Designing a minibinder against a nucleotidyltransferase domain

The target is a polymerase beta nucleotidyltransferase domain-containing protein from unclassified Deltaproteobacteria, and the sequence here may be a single domain of it. The site is mostly helical, with nonpolar side chains bordered by charged ones.

Target sequence: MDAMKDRFISPETRRSIADMARKRGLSLVVLFGSVAANAARPDSDIDIAVKFGDGDSGLPRILEVQEEISGLFQGREVDLSVLDRADPLFMKKIAEQCEFLYAEPGEAAAFLLTAFRRYQDHRKYLDMEREFAADYVKRIAS

Starting binder: MEELEEEAEELLEEAMELLEEVEDPDLKKFVKSILRAFMSSSDFKNDPEFVKALMKFAEELDEILKER

A model of the two together, with the target as the first chain:
């Protein structure tokens, strides 16, 4: 699809990201935020979220990924996030303005579906809290 | 194959129709964003797993609409 040609990220950079992902065992690399929404200013940070294929998101691996991916974005600061530990609202934020730079089979689809499901569960939880609080207020007001 | 692409397009159209029935503005915006992400993925029309996920997404959205 030609829709991605107007993004901030060159084809060469996209290939380098895919190579890095394979080397570092990342199953998903997601661009999000203002750059993904094509709303970035020249000095905007690059927001990247990653997922480790084996689920091991220890600090040493995160730092290695941070160092390598920062080197791929010429003079722009990269703000790296790890999907493995994202809460539902953060997953929603990513999914709202995302572009997949690298995805192993099924991973992009799984991320989108998971983000939707977790947000719906979160909304149901908030609705139950509101009902409980409203019932409590009625009891003490009477 | 052309059949997989047609299925993906039909599911997308169905999901877009369901989107119009969403009343909560925040949910509506989020669903729209997810559909856009499905469409912009390079795997969208060529990967049975992507089509299957889109089908599950549409089913779950439909379930939400029926509860309210």
């Amino acid at each position: 699809m030609d829709a991605m040609k107007d993004r901030f990220i060159s084809p060469e950079t996209r290939r380098s990201i895919a190579d890095m992902a394979r080397k570092r065992g990342l199953s998903l690399v997601v661009l999000f935020g203002s750059v993904a929404a094509n709303a970035a200013r020249p000095d905007s940070d690059i927001d990247i979220a990653v997922k480790f294929g084996d689920g091991d998101s220890g600090l040493p691996r995160i730092l290695e990924v941070q160092e390598e991916i920062s080197g791929l974005f010429q003079g722009r600061e990269v703000d790296l996030s790890v999907l493995d530990r994202a809460d539902p609202l953060f997953m929603k934020k990513i999914a709202e303005q995302c572009e997949f730079l690298y995805a192993e089979p099924g991973e992009a689809a799984a991320f989108l579906l998971t983000a939707f499901r977790r947000y719906q569960d979160h909304r149901k939880y908030l609705d139950m809290e509101r009902e409980f609080a409203a019932d409590y207020v009625k009891r003490i007001a009477s | 194959m052309e059949e997989l692409e047609e299925e993906a397009e039909e599911l997308l159209e169905e999901a877009m129709e369901l989107l119009e029935e969403v009343e909560d503005p925040d949910l509506k915006k989020f669903v729209k964003s997810i559909l856009r992400a499905f469409m912009s993925s390079s795997d969208f029309k060529n990967d049975p797993e992507f089509v299957k996920a889109l089908m599950k997404f549409a089913e779950e959205l439909d379930e939400i609409l029926k509860e309210r």

All structures here are models, and every gain, loss or tie in binding is calculated rather than measured.

The binder has 68 residues, so any higher residue number belongs to the target. Its second and third helices face the target's A108, A109, L112, L113 and F116, while binder D24 and E60 form salt bridges with target R123 and R117. Each round makes substitutions in the best binder so far, called the reference.

What does F38→I do in the second helix? Predicted binding is weaker. The phenylalanine rests against target A109 and L112, whereas isoleucine only grazes L112. Both are hydrophobic, so the shorter, branched side chain probably lacks the reach to cover this patch.

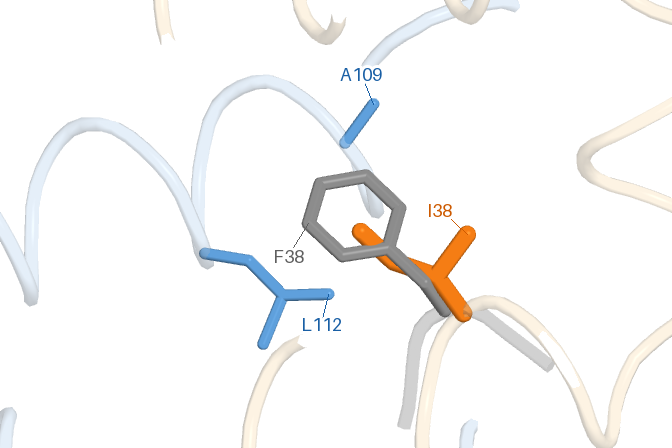
Binder F38→I beside target A109 and L112, with the old side chain gray, the new one orange and target residues blue. Throughout, dashed lines are the polar contacts of just the one model drawn; the text goes by what most predictions agree on, which may be fewer bonds.

How does the binder respond to D24→I, F30→H and S33→Y? Predicted binding is much weaker, and the complex cannot be modelled reliably. In the reference, D24 pairs with R123 from a loop, S33 hydrogen-bonds to the E96 backbone, and F30 nestles among target K92, A95, E96, A115, F116 and Y119. Lost charge, a more polar ring and added bulk could each contribute.

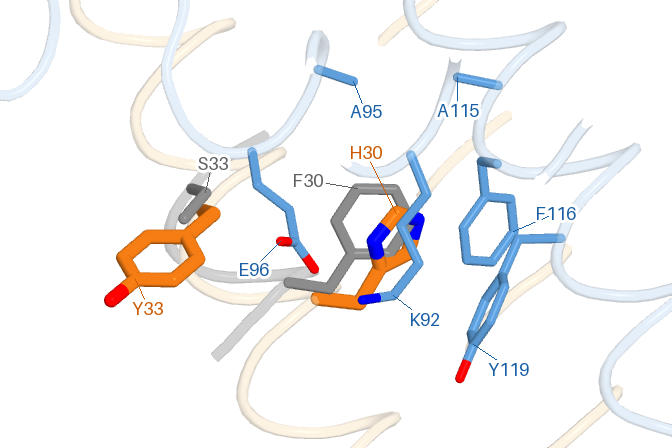
F30→H and S33→Y with target K92, A95, E96, A115, F116 and Y119.

What about A37→D, F50→K and F57→Y? They are predicted to impair binding severely, leaving no trustworthy arrangement of the two chains. The original residues meet nonpolar target surface: A37 at L112, F50 at A108 and A109, and F57 at F116. Burying charges or a hydroxyl there would plausibly be costly, since each must give up water.

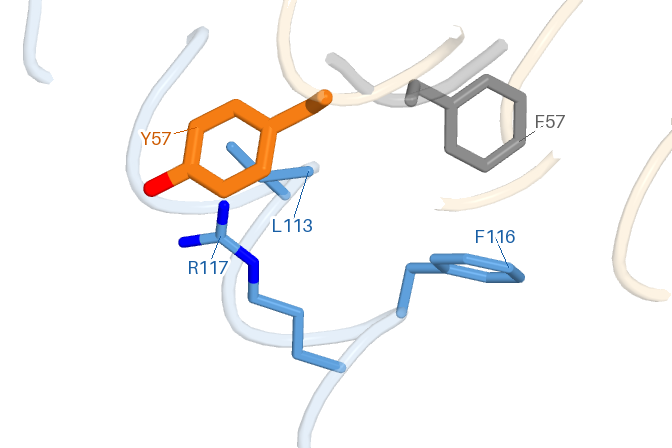
F57→Y, overlaid on the reference pose, with target L113, F116 and R117.

What happens with S41→L, further along the second helix? Predicted binding is stronger. Serine has no lasting contact with the target, while leucine reaches F100 and A108, likely extending the hydrophobic interface. Binder I34 also shifts from F116 to L112, and binder L61 picks up F116. This design becomes the reference.

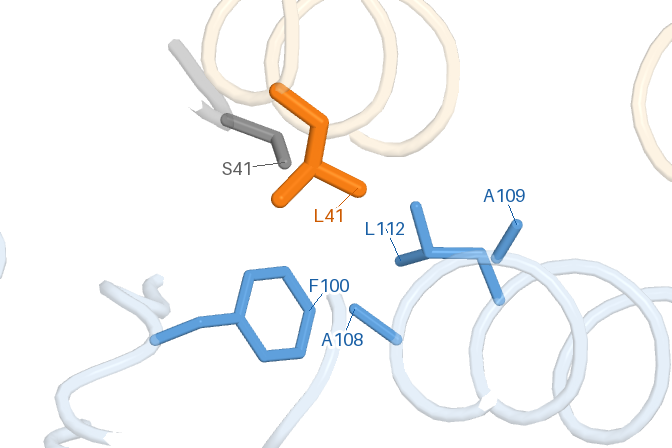
S41→L with target F100, A108, A109 and L112.

Where do L27→Y, I34→V, D47→R and E60→N lead? To much weaker predicted binding. Leucine 27 touches R123, and tyrosine adds Y119 and Q120, with a hydrogen bond to the latter. But valine loosens the contact with L112, arginine loses the loop's hydrogen bond to the G106 backbone, and asparagine gives up the R117 salt bridge. Binder F30 also slips off A115. New contacts at one position need not pay for losses elsewhere.

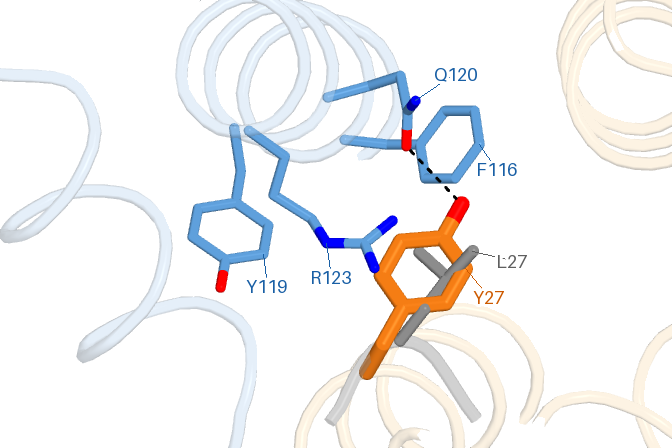
L27→Y with target F116, Y119, Q120 and R123.

And D47→S, K56→L, E60→D and K66→A together? Predicted binding is about the same, so the reference stays. In the third helix, leucine keeps the lysine's contact with L113 without placing a positive charge near R117, and aspartate preserves the salt bridge. Serine loses the G106 hydrogen bond, and position 66 stays off the interface. Small effects may be cancelling.

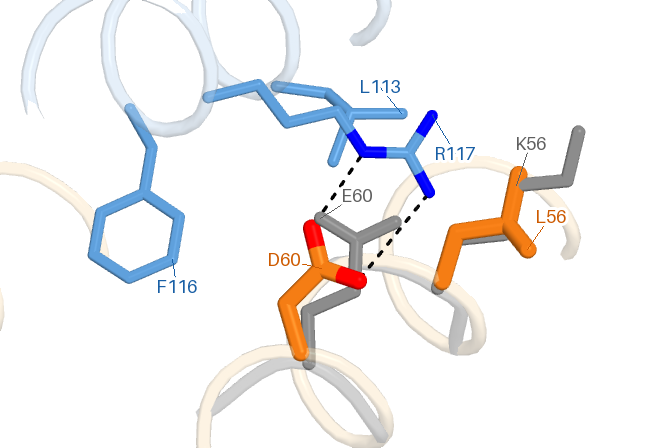
E60→D and K56→L with target L113, F116 and R117.

Does K56→I alone make a difference? Predicted binding hardly changes, and the lysine is kept. Isoleucine also lies against L113 and removes the charge near R117, which suggests that this repulsion costs little.

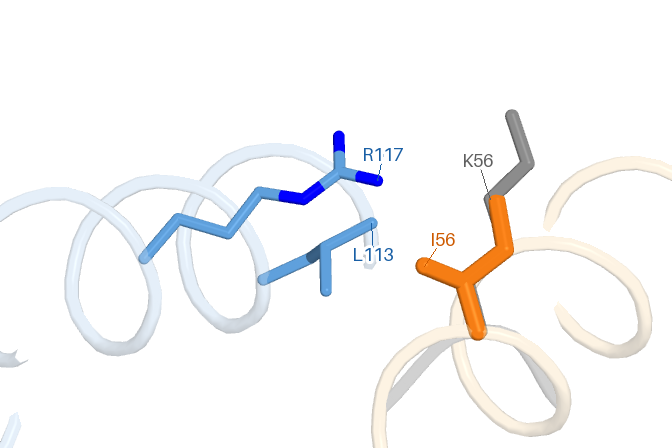
K56→I with target L113 and R117.

What comes of F30→L, L41→I and I64→L, all hydrophobic exchanges? They are predicted to impair binding greatly. Leucine 30 keeps K92, E96 and Y119 but loses A95, A115 and F116. Isoleucine 41 holds A108 but loses F100, and leucine 64, in the third helix, holds Q120 but loses F116. Shape appears to matter as well as hydrophobicity, though no single substitution can be blamed.

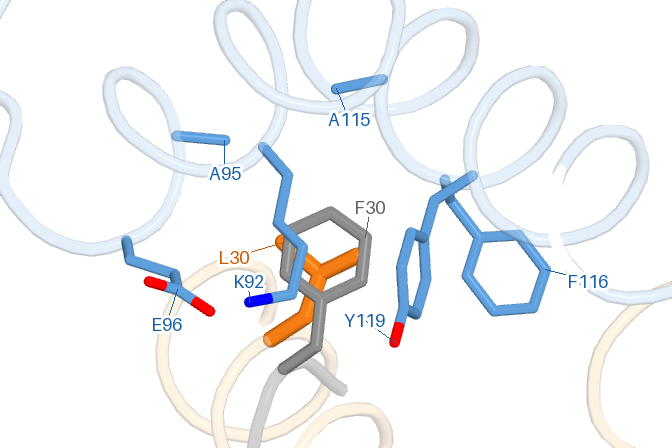
F30→L with target K92, A95, E96, A115, F116 and Y119.

How do L27→P, I34→F, L41→V and F57→D fare? Predicted binding is far weaker, with no dependable model of the complex. The old residues touch R123, L112, the F100 and A108 patch, and F116, respectively. Proline may disturb the second helix, phenylalanine may crowd it, valine shortens its reach, and aspartate would face an aromatic ring with a charge.

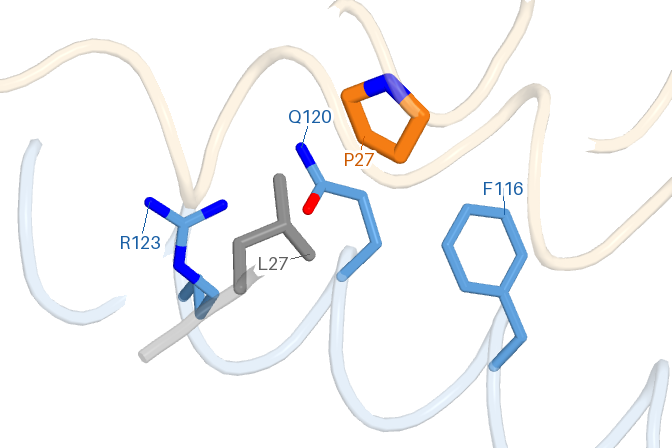
L27→P, overlaid on the reference pose, with target F116, Q120 and R123.

What if the loop carries D24→Q? Predicted binding is essentially unchanged, and the reference stands. A hydrogen bond to R123 replaces the salt bridge, so a negative charge seems dispensable here.

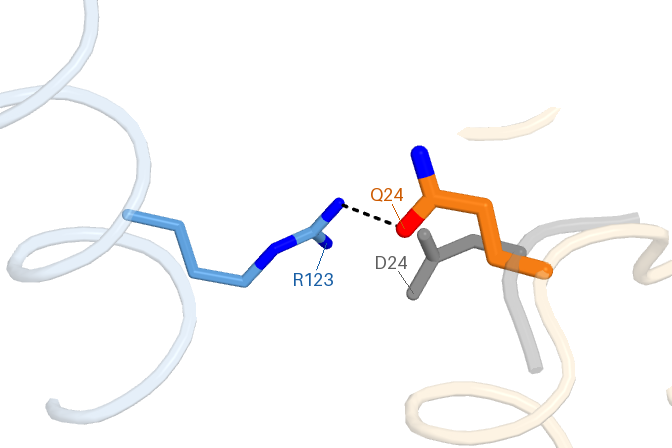
D24→Q with target R123.

What follows from L27→Q, F30→M, E49→V and F57→Y? Predicted binding is much weaker, and the binder's placement becomes uncertain. E49 only brushes G106 and A109, so the likelier causes are the more polar side chains at 27 and 57, facing R123 and F116, or the loss of the ring at 30. They cannot be separated here.

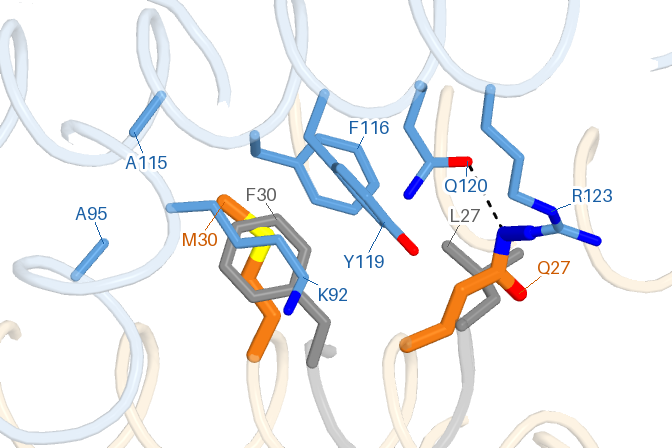
F30→M and L27→Q with target K92, A95, A115, F116, Y119, Q120 and R123.

How about lengthening the loop's acid with D24→E? Predicted binding stays level, and aspartate is retained. Glutamate only skims R123, with no salt bridge, again suggesting that this pairing contributes little.

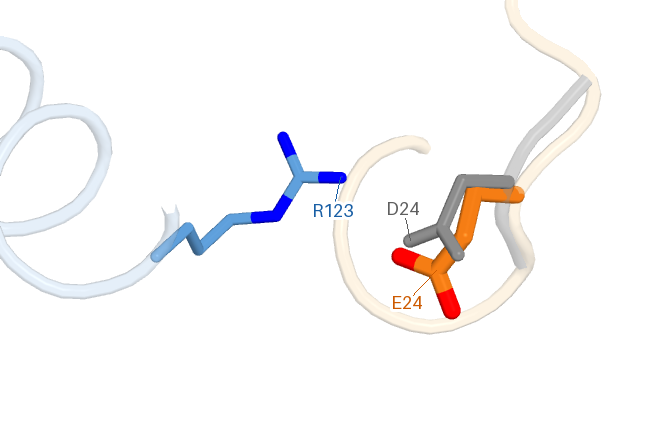
D24→E with target R123.

What does D24→E do alongside L27→W, F30→I and V31→I? The set is predicted to impair binding sharply. Glutamate now forms the R123 salt bridge, and tryptophan spreads beyond R123 to F116, Y119 and Q120. Yet isoleucine 30 loses A95, A115 and F116, while binder residues 31 and 61 ease away from F116. Since D24→E alone is neutral, the helix substitutions are the likelier cause.

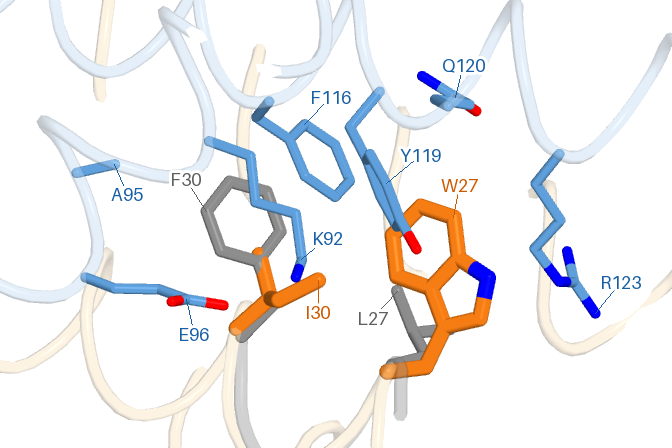
F30→I and L27→W with target K92, A95, E96, F116, Y119, Q120 and R123.

What is the effect of F30→S, A53→E and I64→N? Predicted binding is far weaker, and no convincing complex emerges. Serine would leave most of the phenylalanine's space empty, glutamate would put a charge against A109, and asparagine would offer F116 a polar partner. Any of these could undermine the nonpolar contact.

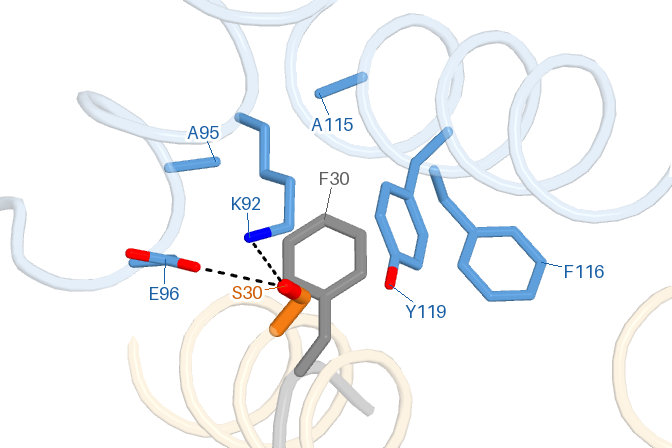
F30→S with target K92, A95, E96, A115, F116 and Y119.

What about M1→S, D47→S, A53→T and E60→D? They are predicted to improve binding, and all enter the reference. Threonine keeps the alanine's contact with A109 and adds L113, which binder F57 now touches too. Aspartate retains the R117 salt bridge and meets F116, and binder K56 no longer sits near R117. Neither serine holds a lasting target contact. D47→S and E60→D also appeared in a neutral round, so A53→T is a plausible contributor, but it is not tested alone.

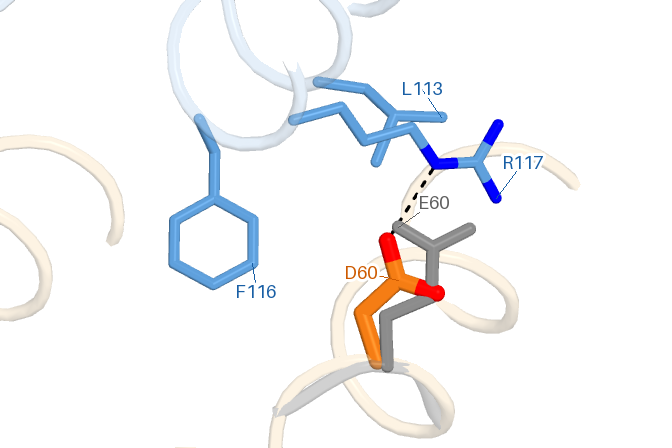
E60→D with target L113, F116 and R117.

And K29→E, S40→R and M55→R? Predicted binding is stronger, so these are carried forward. None of the old residues steadily touches the target, nor do E29 and R55. Binder R40 comes near target K5, a pairing that should repel. The contacts do not explain this gain.

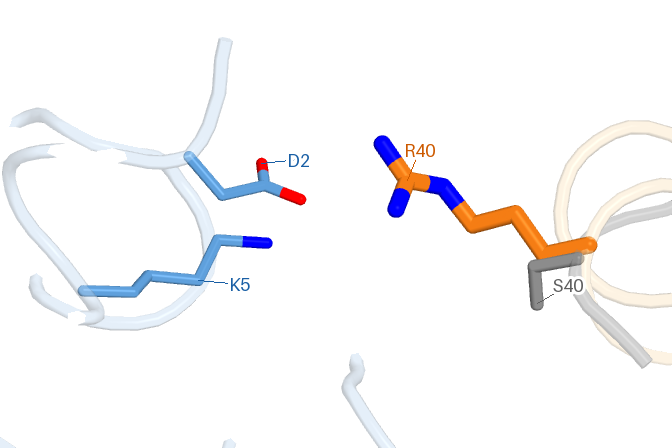
S40→R with target D2 and K5.

That design is the best overall, with much stronger predicted binding than the start and a confidently modelled interface. It carries M1→S, K29→E, S40→R, S41→L, D47→S, A53→T, K56 unchanged, M55→R and E60→D.

Final binder: SEELEEEAEELLEEAMELLEEVEDPDLKEFVKSILRAFMRLSDFKNSPEFVKTLRKFAEDLDEILKER

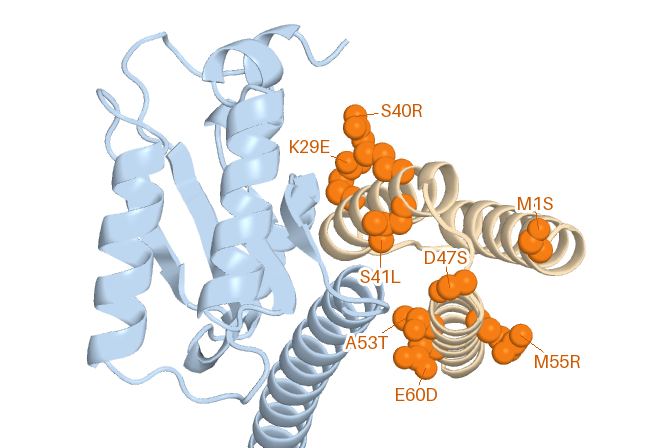
The final complex, with the target pale blue, the binder pale orange and side chains that differ from the start as orange spheres.

So what does this target want? The predictions favor a closely fitted hydrophobic face on two helices. The clearest evidence, from single substitutions, is for phenylalanine at binder position 38, against A109 and L112, and leucine at 41, against F100 and A108. They also favor keeping binder F30 between the target's helices, L27 by Y119 and R123, A37 at L112, and F57 and I64 at F116, although these are only ever changed in groups.

Around that core, the preferred design has threonine at 53 and an acid at 60 facing R117. Position 24 tolerates aspartate, glutamate or glutamine, and 56 accepts lysine or an aliphatic side chain. The predictions argue against putting charged or strongly polar groups into the nonpolar core, or trading its aromatic rings for smaller side chains, even hydrophobic ones.